A nanobody against a PemK/MazF family toxin

The target is a type II toxin-antitoxin system PemK/MazF family toxin from Euryarchaeota.

Target sequence: MPKQGEIWTAPFPYFDDRGKLTFKIRPTLIVSNDEFNDNALDVIICQISRFEYERILKLPSKMRSKIKIITNNDLDPNTSGKLRNISIIKPYKLFSISKDKLNNYKFIGKLKPKAMSEISLVLKEVFQTENISSQDTP

Starting nanobody, numbered sequentially along the chain: QVQLQESGGGLVQAGGSLRLSCAASGTILSIYVMGWYRQAPGKEREFVATIGDPESIDYADSVKGRFTISRDNAKNTVYLQMNSLKPEDTAVYYCAVIGKDDPEFHYWGQGTQVTVSS

Co-folded model of the target and the binder:
């Protein structure tokens, strides 16, 4: 049963240079919480990509604060293999995948609780779950 | 603020070796990703190697097997061992750092010249 904070290989969508939707198998992070994961047919994953210094610097500064750079020190050593490269998590690059399909792919490891909490905070900020609802009631 | 000091550049014959060093000093309160980039005259700066920890290392394809990046965390220093040097490795080599927890926190060194003669 896939759990929040786990990293699995999975097909992740992107548009190629010609605008065609395609899929590439890559590491992905399960960001949906375990109550959702246990009851839904799907889990929600986000993109993990290779660290590229120059490409990070080309992002707008507000978007640079939304990515997380991770290394093997961010993985739970008891349950994890290794990432091959320094990696970037883009929490806002989301996709929904069925658990049956995800089970055909490889478990890599699990983020330490601190790293997962930082990802969850970015998602809360992007979706504005705390700021707008509390100020707009009645 | 982070200050970067590069050393170890120079002139070397093709097939030779050099070792570059880059020491980071100043406000070192966070974990850094450190790396090497190079720029040949008239060309854009290109990626050479990065290190986030001993197991999170990446190289440009053109240097794999010839160059080795390492770091000494006690000294906040990154090294680039360059073996089997070719004339096309001639460039100014720059050290770079980026804050792991704050990617807006980034610095470049002033560069060190590497010249490989045939």
């Amino acid at each position: 049963m896939p759990k929040q904070g786990e990293i699995w290989t999975a097909p992740f969508p992107y548009f190629d240079d010609r605008g065609k939707l395609t899929f590439k198998i890559r590491p992905t992070l399960i960001v949906s919480n375990d109550e959702f994961n246990d009851n839904a047919l799907d889990v929600i994953i986000c993109q993990i990509s290779r660290f590229e210094y120059e490409r990070i610097l080309k992002l707008p500064s507000k978007m640079r604060s939304k990515i997380k750079i991770i290394t093997n020190n961010d993985l739970d050593p008891n349950t994890s293999g290794k990432l091959r490269n320094i990696s970037i998590i883009k929490p806002y690059k989301l996709f929904s995948i069925s658990k049956d399909k995800l089970n055909n792919y490889k478990f890599i490891g699990k983020l330490k609780p601190k790293a997962m909490s930082e990802i969850s905070l970015v998602l809360k900020e992007v979706f504005q779950t705390e700021n707008i609802s509390s100020q707009d009631t009645p | 603020q982070v200050q970067l000091q590069e050393s170890g550049g120079g002139l070397v014959q093709a097939g030779g070796s050099l070792r570059l060093s880059c020491a980071a000093s100043g406000t070192i309160l966070s974990i850094y990703v450190m790396g090497w980039y190079r720029q040949a005259p008239g060309k854009e700066r290109e990626f050479v190697a990065t290190i986030g920890d001993p197991e999170s290392i990446d190289y440009a394809d053109s240097v794999k097997g010839r160059f080795t990046i390492s770091r000494d965390n006690a000294k906040n220093t990154v090294y680039l061992q360059m073996n089997s040097l070719k004339p096309e490795d001639t460039a100014v080599y720059y050290c770079a750092v980026i804050g792991k927890d704050d990617p807006e926190f980034h610095y470049w060194g002033q560069g060190t010249q590497v010249t490989v003669s045939s």

All structures and effects described here are computed by a structural model and remain unverified by experiment.

Step 1. With V33Y, D53Q and I98V in the binder, binding is expected to fall sharply relative to the starting design. Originally, V33 in CDR1 rests on target F51 and I86, D53 in CDR2 hydrogen-bonds to target T71 and the N72 backbone, and I98 in CDR3 lies against target F51, Y53 and I69. The variant cannot be placed reliably. Crowding by tyrosine or lost packing from the shorter valine could contribute, but the three mutations cannot be separated.

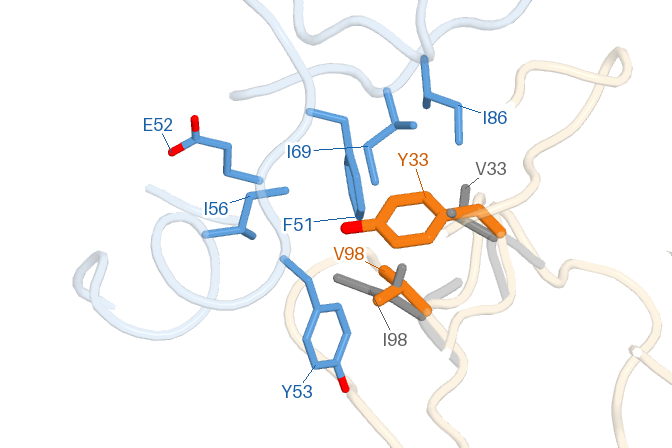
V33Y and I98V overlaid on the earlier pose near target F51, Y53, I69 and I86, with old side chains gray, new ones orange and target residues blue. Throughout, dashed lines are the polar contacts of just the one model drawn; the description keeps to bonds found in a majority of the models.

Step 2. Following P103D, predicted binding is reduced. This CDR3 proline only grazes target I56, R64 and I67, and the aspartate variant has no dependable pose. Despite the nearby arginine, a charge may suit the two isoleucines poorly, or the loop may need proline's rigidity.

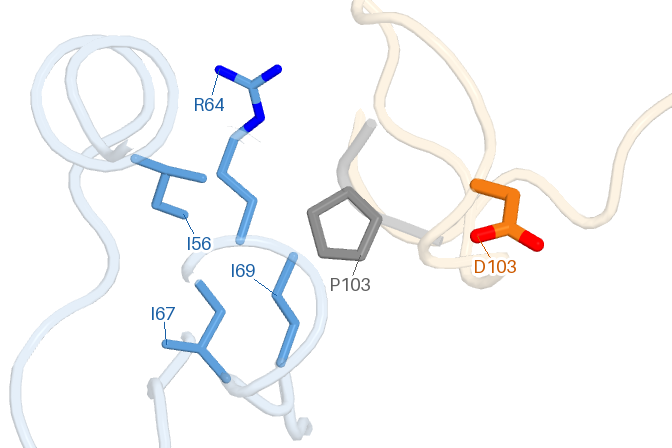
P103D overlaid on the earlier pose beside target I56, R64, I67 and I69.

Step 3. According to the prediction, V97Y makes the binder worse at holding the target. V97 in CDR3 hydrogen-bonds to target Y53 through its backbone, which tyrosine could also do, yet the variant's placement is uncertain. The contacts offer no direct explanation, although a bulky ring might distort the base of the loop.

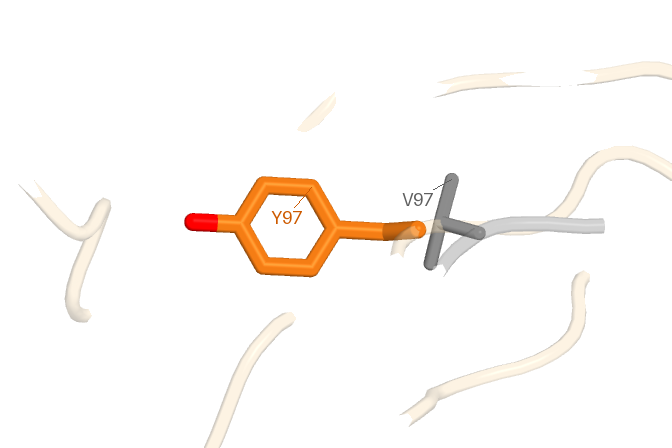
V97Y, with no target residue close enough to be drawn.

Step 4. For binding to the target, K100I is predicted to be very harmful. K100 in CDR3 lays its aliphatic stem on target I69 and forms a salt bridge with target D74. No convincing complex emerges with isoleucine, which is hydrophobic but cannot pair with an acid. The lysine's reach and charge therefore probably matter.

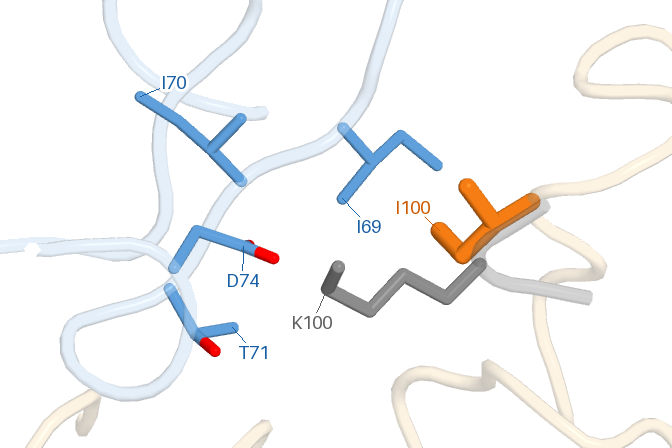
K100I overlaid on the earlier pose near target I69, I70, T71 and D74.

Step 5. The combination of D53E, I98P and E104P weakens modelled binding. It alters the binder's hydrogen bonds to target T71 and N72, its packing around target F51, and the contact of CDR3 residue E104 with target S61. The pose becomes unreliable. Two added prolines could reshape CDR3, though the longer acid at position 53 may share responsibility.

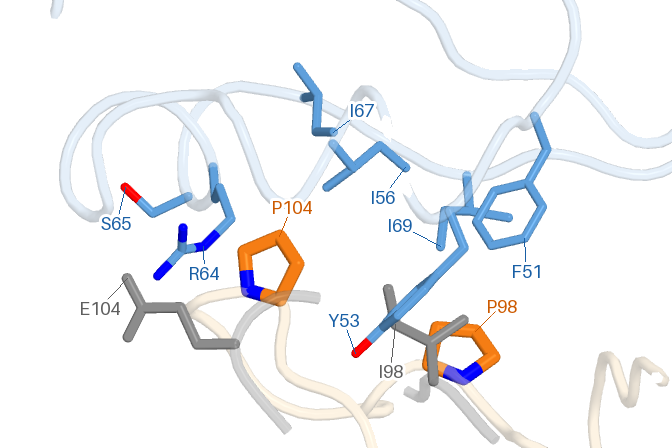
E104P and I98P with target F51, Y53, I56, R64, S65, I67 and I69.

Step 6. Once V33I is introduced, binding is expected to increase greatly, and this variant replaces the starting design as the current lead. Valine touches target F51 and I86, whereas isoleucine touches F51 and I69. Elsewhere, binder I98 gives up its contact with I69, and binder E104 gains a hydrogen bond to target S61. One extra carbon on a branched side chain seems to fit this hydrophobic patch more closely.

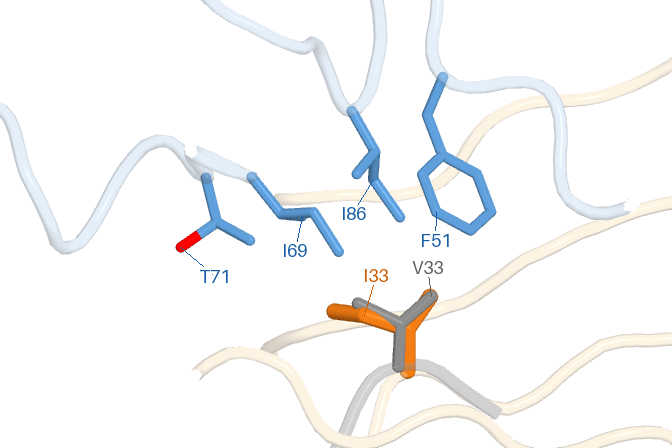
V33I among target F51, I69, T71 and I86.

Step 7. Following I33Y, T50V and E55D, predicted binding is greatly reduced. In the current lead, I33 sits on the hydrophobic patch, while in CDR2 T50 packs against target F51 and E55 forms a salt bridge with target K82. The variant has no trustworthy pose. Tyrosine may be too large, or aspartate too short to reach the lysine, but neither is tested alone.

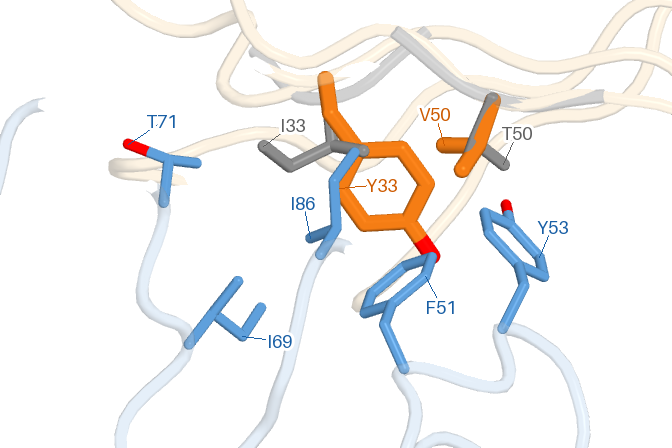
I33Y and T50V overlaid on the earlier pose near target F51, Y53, I69 and I86.

Step 8. According to the prediction, I98L makes the binder much worse at holding the target. Isoleucine contacts target F51 and Y53; leucine keeps F51 but exchanges Y53 for I69. Binder Y32 also meets I69, while binder K100 loses both its packing and its hydrogen bond there. Because the two side chains are isomers, the position of the branch, rather than hydrophobicity, appears to matter.

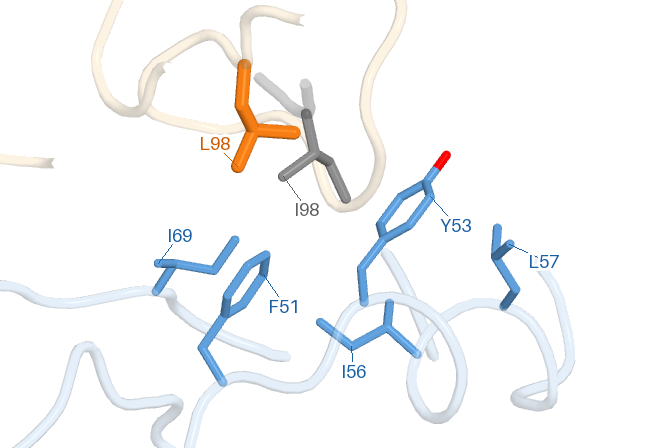
I98L beside target F51, Y53, I56, L57 and I69.

Step 9. For binding to the target, S56D is predicted to be strongly detrimental. S56 in CDR2 lies against target T71 and hydrogen-bonds to the backbone of target N72. With aspartate as the only change, the complex is poorly defined, so the contacts do not reveal the cause.

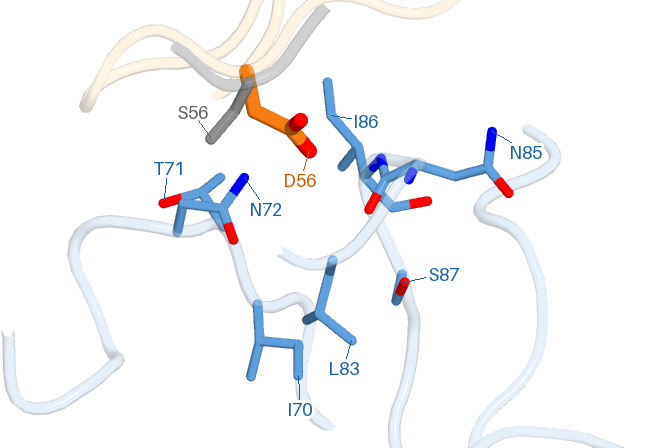
S56D overlaid on the earlier pose near target T71, N72, N85 and I86.

Step 10. Y59I greatly weakens modelled binding. The backbone of this CDR2 tyrosine hydrogen-bonds to target R50, whereas isoleucine makes only glancing contact with that residue. The branched side chain may shift the local backbone, but one peripheral bond hardly explains so large an effect.

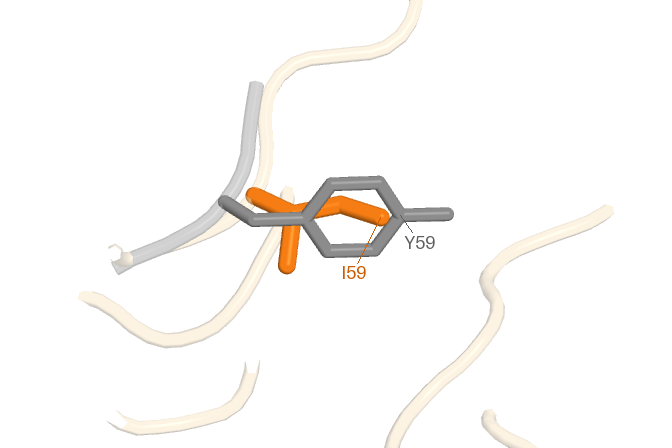
Y59I, with no target residue near enough to appear.

Step 11. Once I33F, S56A and P103A are combined, binding is expected to drop far below that of the current lead. They place a ring at the site facing target F51 and I69, remove the hydroxyl beside target N72, and relax CDR3 near target R64. No reliable pose results. Every variant with an aromatic residue at binder position 33 fares badly, although each also carries other mutations.

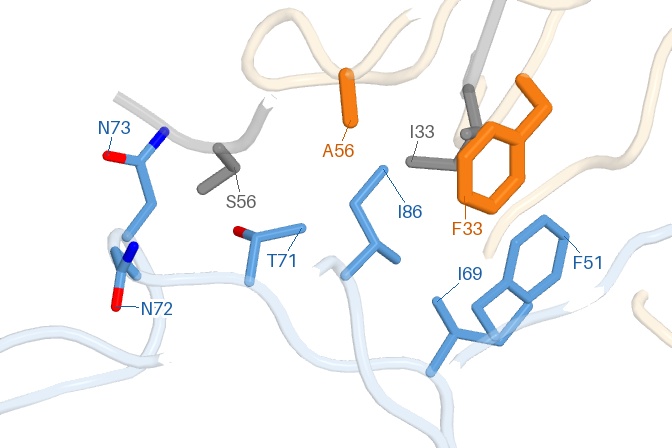
I33F and S56A with target F51, I69, T71, N72 and I86.

Step 12. Following I33V, I51R and I98Y, predicted binding is sharply reduced, and the binder's placement is unresolved. The first mutation undoes the gain of step 6. The second puts a charge at a CDR2 position that just brushes target I86, and the third enlarges the side chain facing target F51 and Y53. The reversion plausibly accounts for part of the loss.

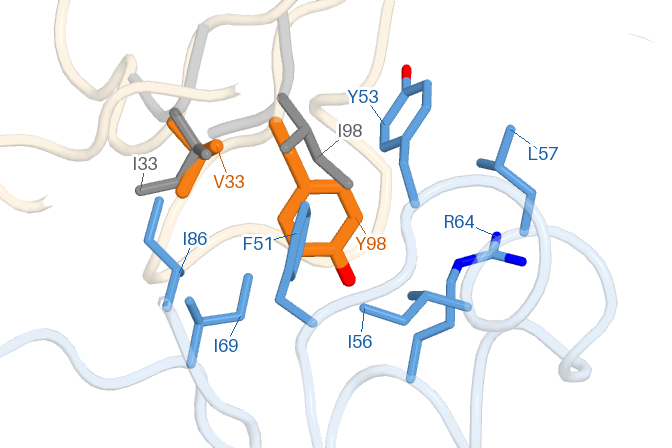
I98Y and I33V near target F51, Y53, L57, I69 and I86.

Step 13. According to the prediction, S56D with E104N makes the binder better at holding the target, and this variant becomes the current lead. D56 retains serine's contacts, adds a hydrogen bond to the target N72 side chain and packs on target I86. N104 replaces glutamate's salt bridge to target R64 with a hydrogen bond, and it packs against target S61 while bonding to its backbone. Binder I33 regains I86 and binder I98 regains I69, although the hydrogen bonds made by binder Y59 and K100 to target R50 and I69 lapse. Since S56D alone fares very poorly in step 9, E104N evidently changes how it is tolerated, perhaps by offsetting the added negative charge. E104N is not tested separately.

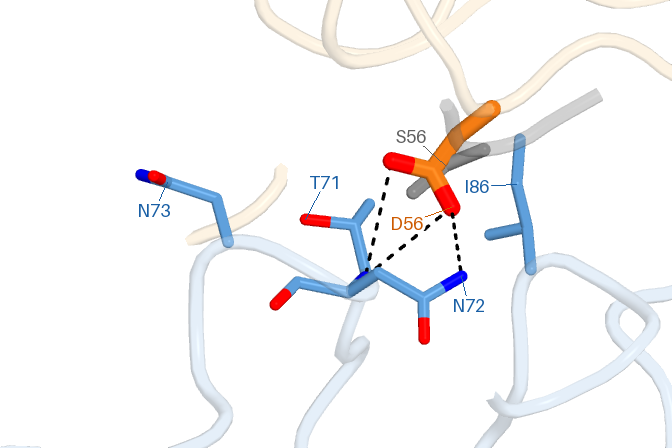
S56D beside target T71, N72, N73 and I86.

Step 14. For binding to the target, D58N is predicted to be essentially inconsequential, and it is not retained. In CDR2, D58 forms a salt bridge with target R50. Asparagine instead hydrogen-bonds to the backbones of target R84 and I86 and to N85, against which it also packs. An amide can both donate and accept hydrogen bonds, and these seem roughly to compensate for the lost ion pair.

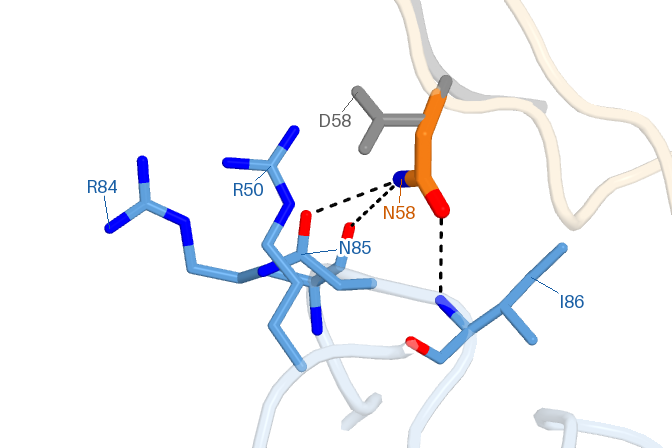
D58N with target R50, R84, N85 and I86.

Step 15. The set T50W, D53L and D58Y weakens modelled binding. W50 turns marginal contacts into packing on target F51 and Y53, and Y58 trades the salt bridge to target R50 for packing on target N85 and I86. L53 loses aspartate's hold on target T71 and N73 and finds no stable partner. The salt bridge from binder E55 to target K82 also disappears. The added aromatic packing apparently fails to repay these losses.

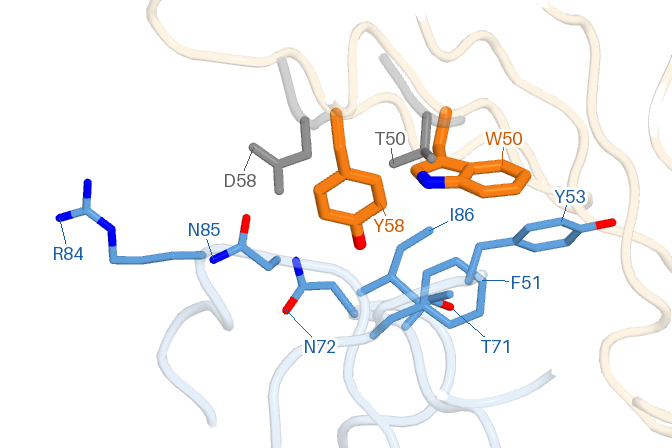
D58Y and T50W near target F51, Y53, R84, N85 and I86.

Step 16. Once G52F, D58N and G99N are introduced, binding is expected to increase, and all three are carried forward. In CDR2, G52 scarcely reaches target I86, whereas F52 packs on target T71 as binder D53 loses its contacts with T71 and N73. N58 repeats the hydrogen bonds of step 14, and N99 in CDR3, like the glycine before it, only skims target I69. Because D58N alone is neutral, the gain probably involves one or both glycine replacements. The new packing by F52 is a plausible source, but it is not isolated.

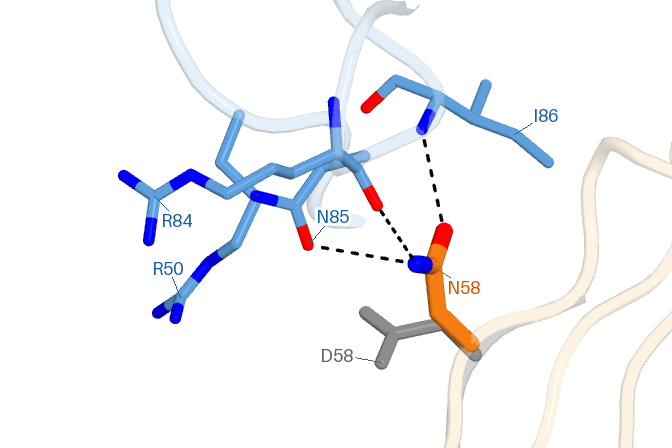
D58N shown against target R50, R84, N85 and I86.

The best design overall is that of step 16, which carries V33I, G52F, S56D, D58N, G99N and E104N. Its interface is modelled with confidence, and it is predicted to bind far better than the starting nanobody.

Final sequence: QVQLQESGGGLVQAGGSLRLSCAASGTILSIYIMGWYRQAPGKEREFVATIFDPEDINYADSVKGRFTISRDNAKNTVYLQMNSLKPEDTAVYYCAVINKDDPNFHYWGQGTQVTVSS

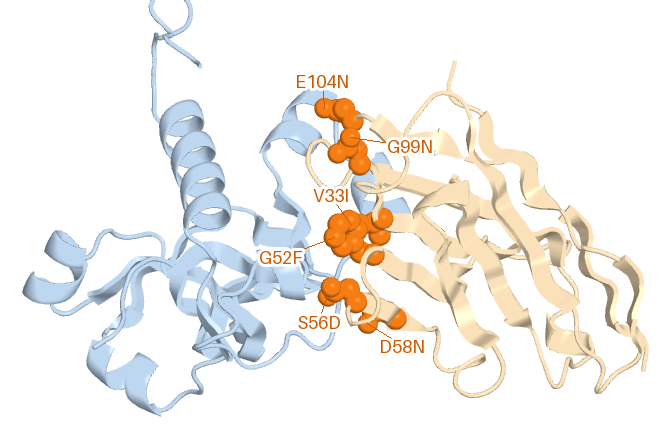
The whole final complex, with the target pale blue, the binder pale orange and side chains that differ from the start as orange spheres.

The predictions favor a closely fitted hydrophobic center. Binder I33 covers target F51, I69 and I86, and binder I98 covers target F51 and Y53; isoleucine is the preferred residue among those tried at both positions. Target Y53 is further enclosed by binder Y37, A96 and W108 and hydrogen-bonds to the backbones of binder V97 and Y107.

Around this center, the predictions favor a long, positive side chain at binder position 100 for target D74, with binder R45 pairing with target E54. They also favor proline at 103 against target R64, I67 and I69, and asparagine at 104 for target S61 and R64. In CDR2, the preferred combination places F52 on target T71, D56 at target N72 and N58 along target residues 84 to 86, although aspartate or asparagine serves about equally at 58. The changes to avoid are leucine at 98, isoleucine at 59 or 100, tyrosine at 97, aspartate at 103, aspartate at 56 without the accompanying E104N and, less certainly, aromatic rings at 33.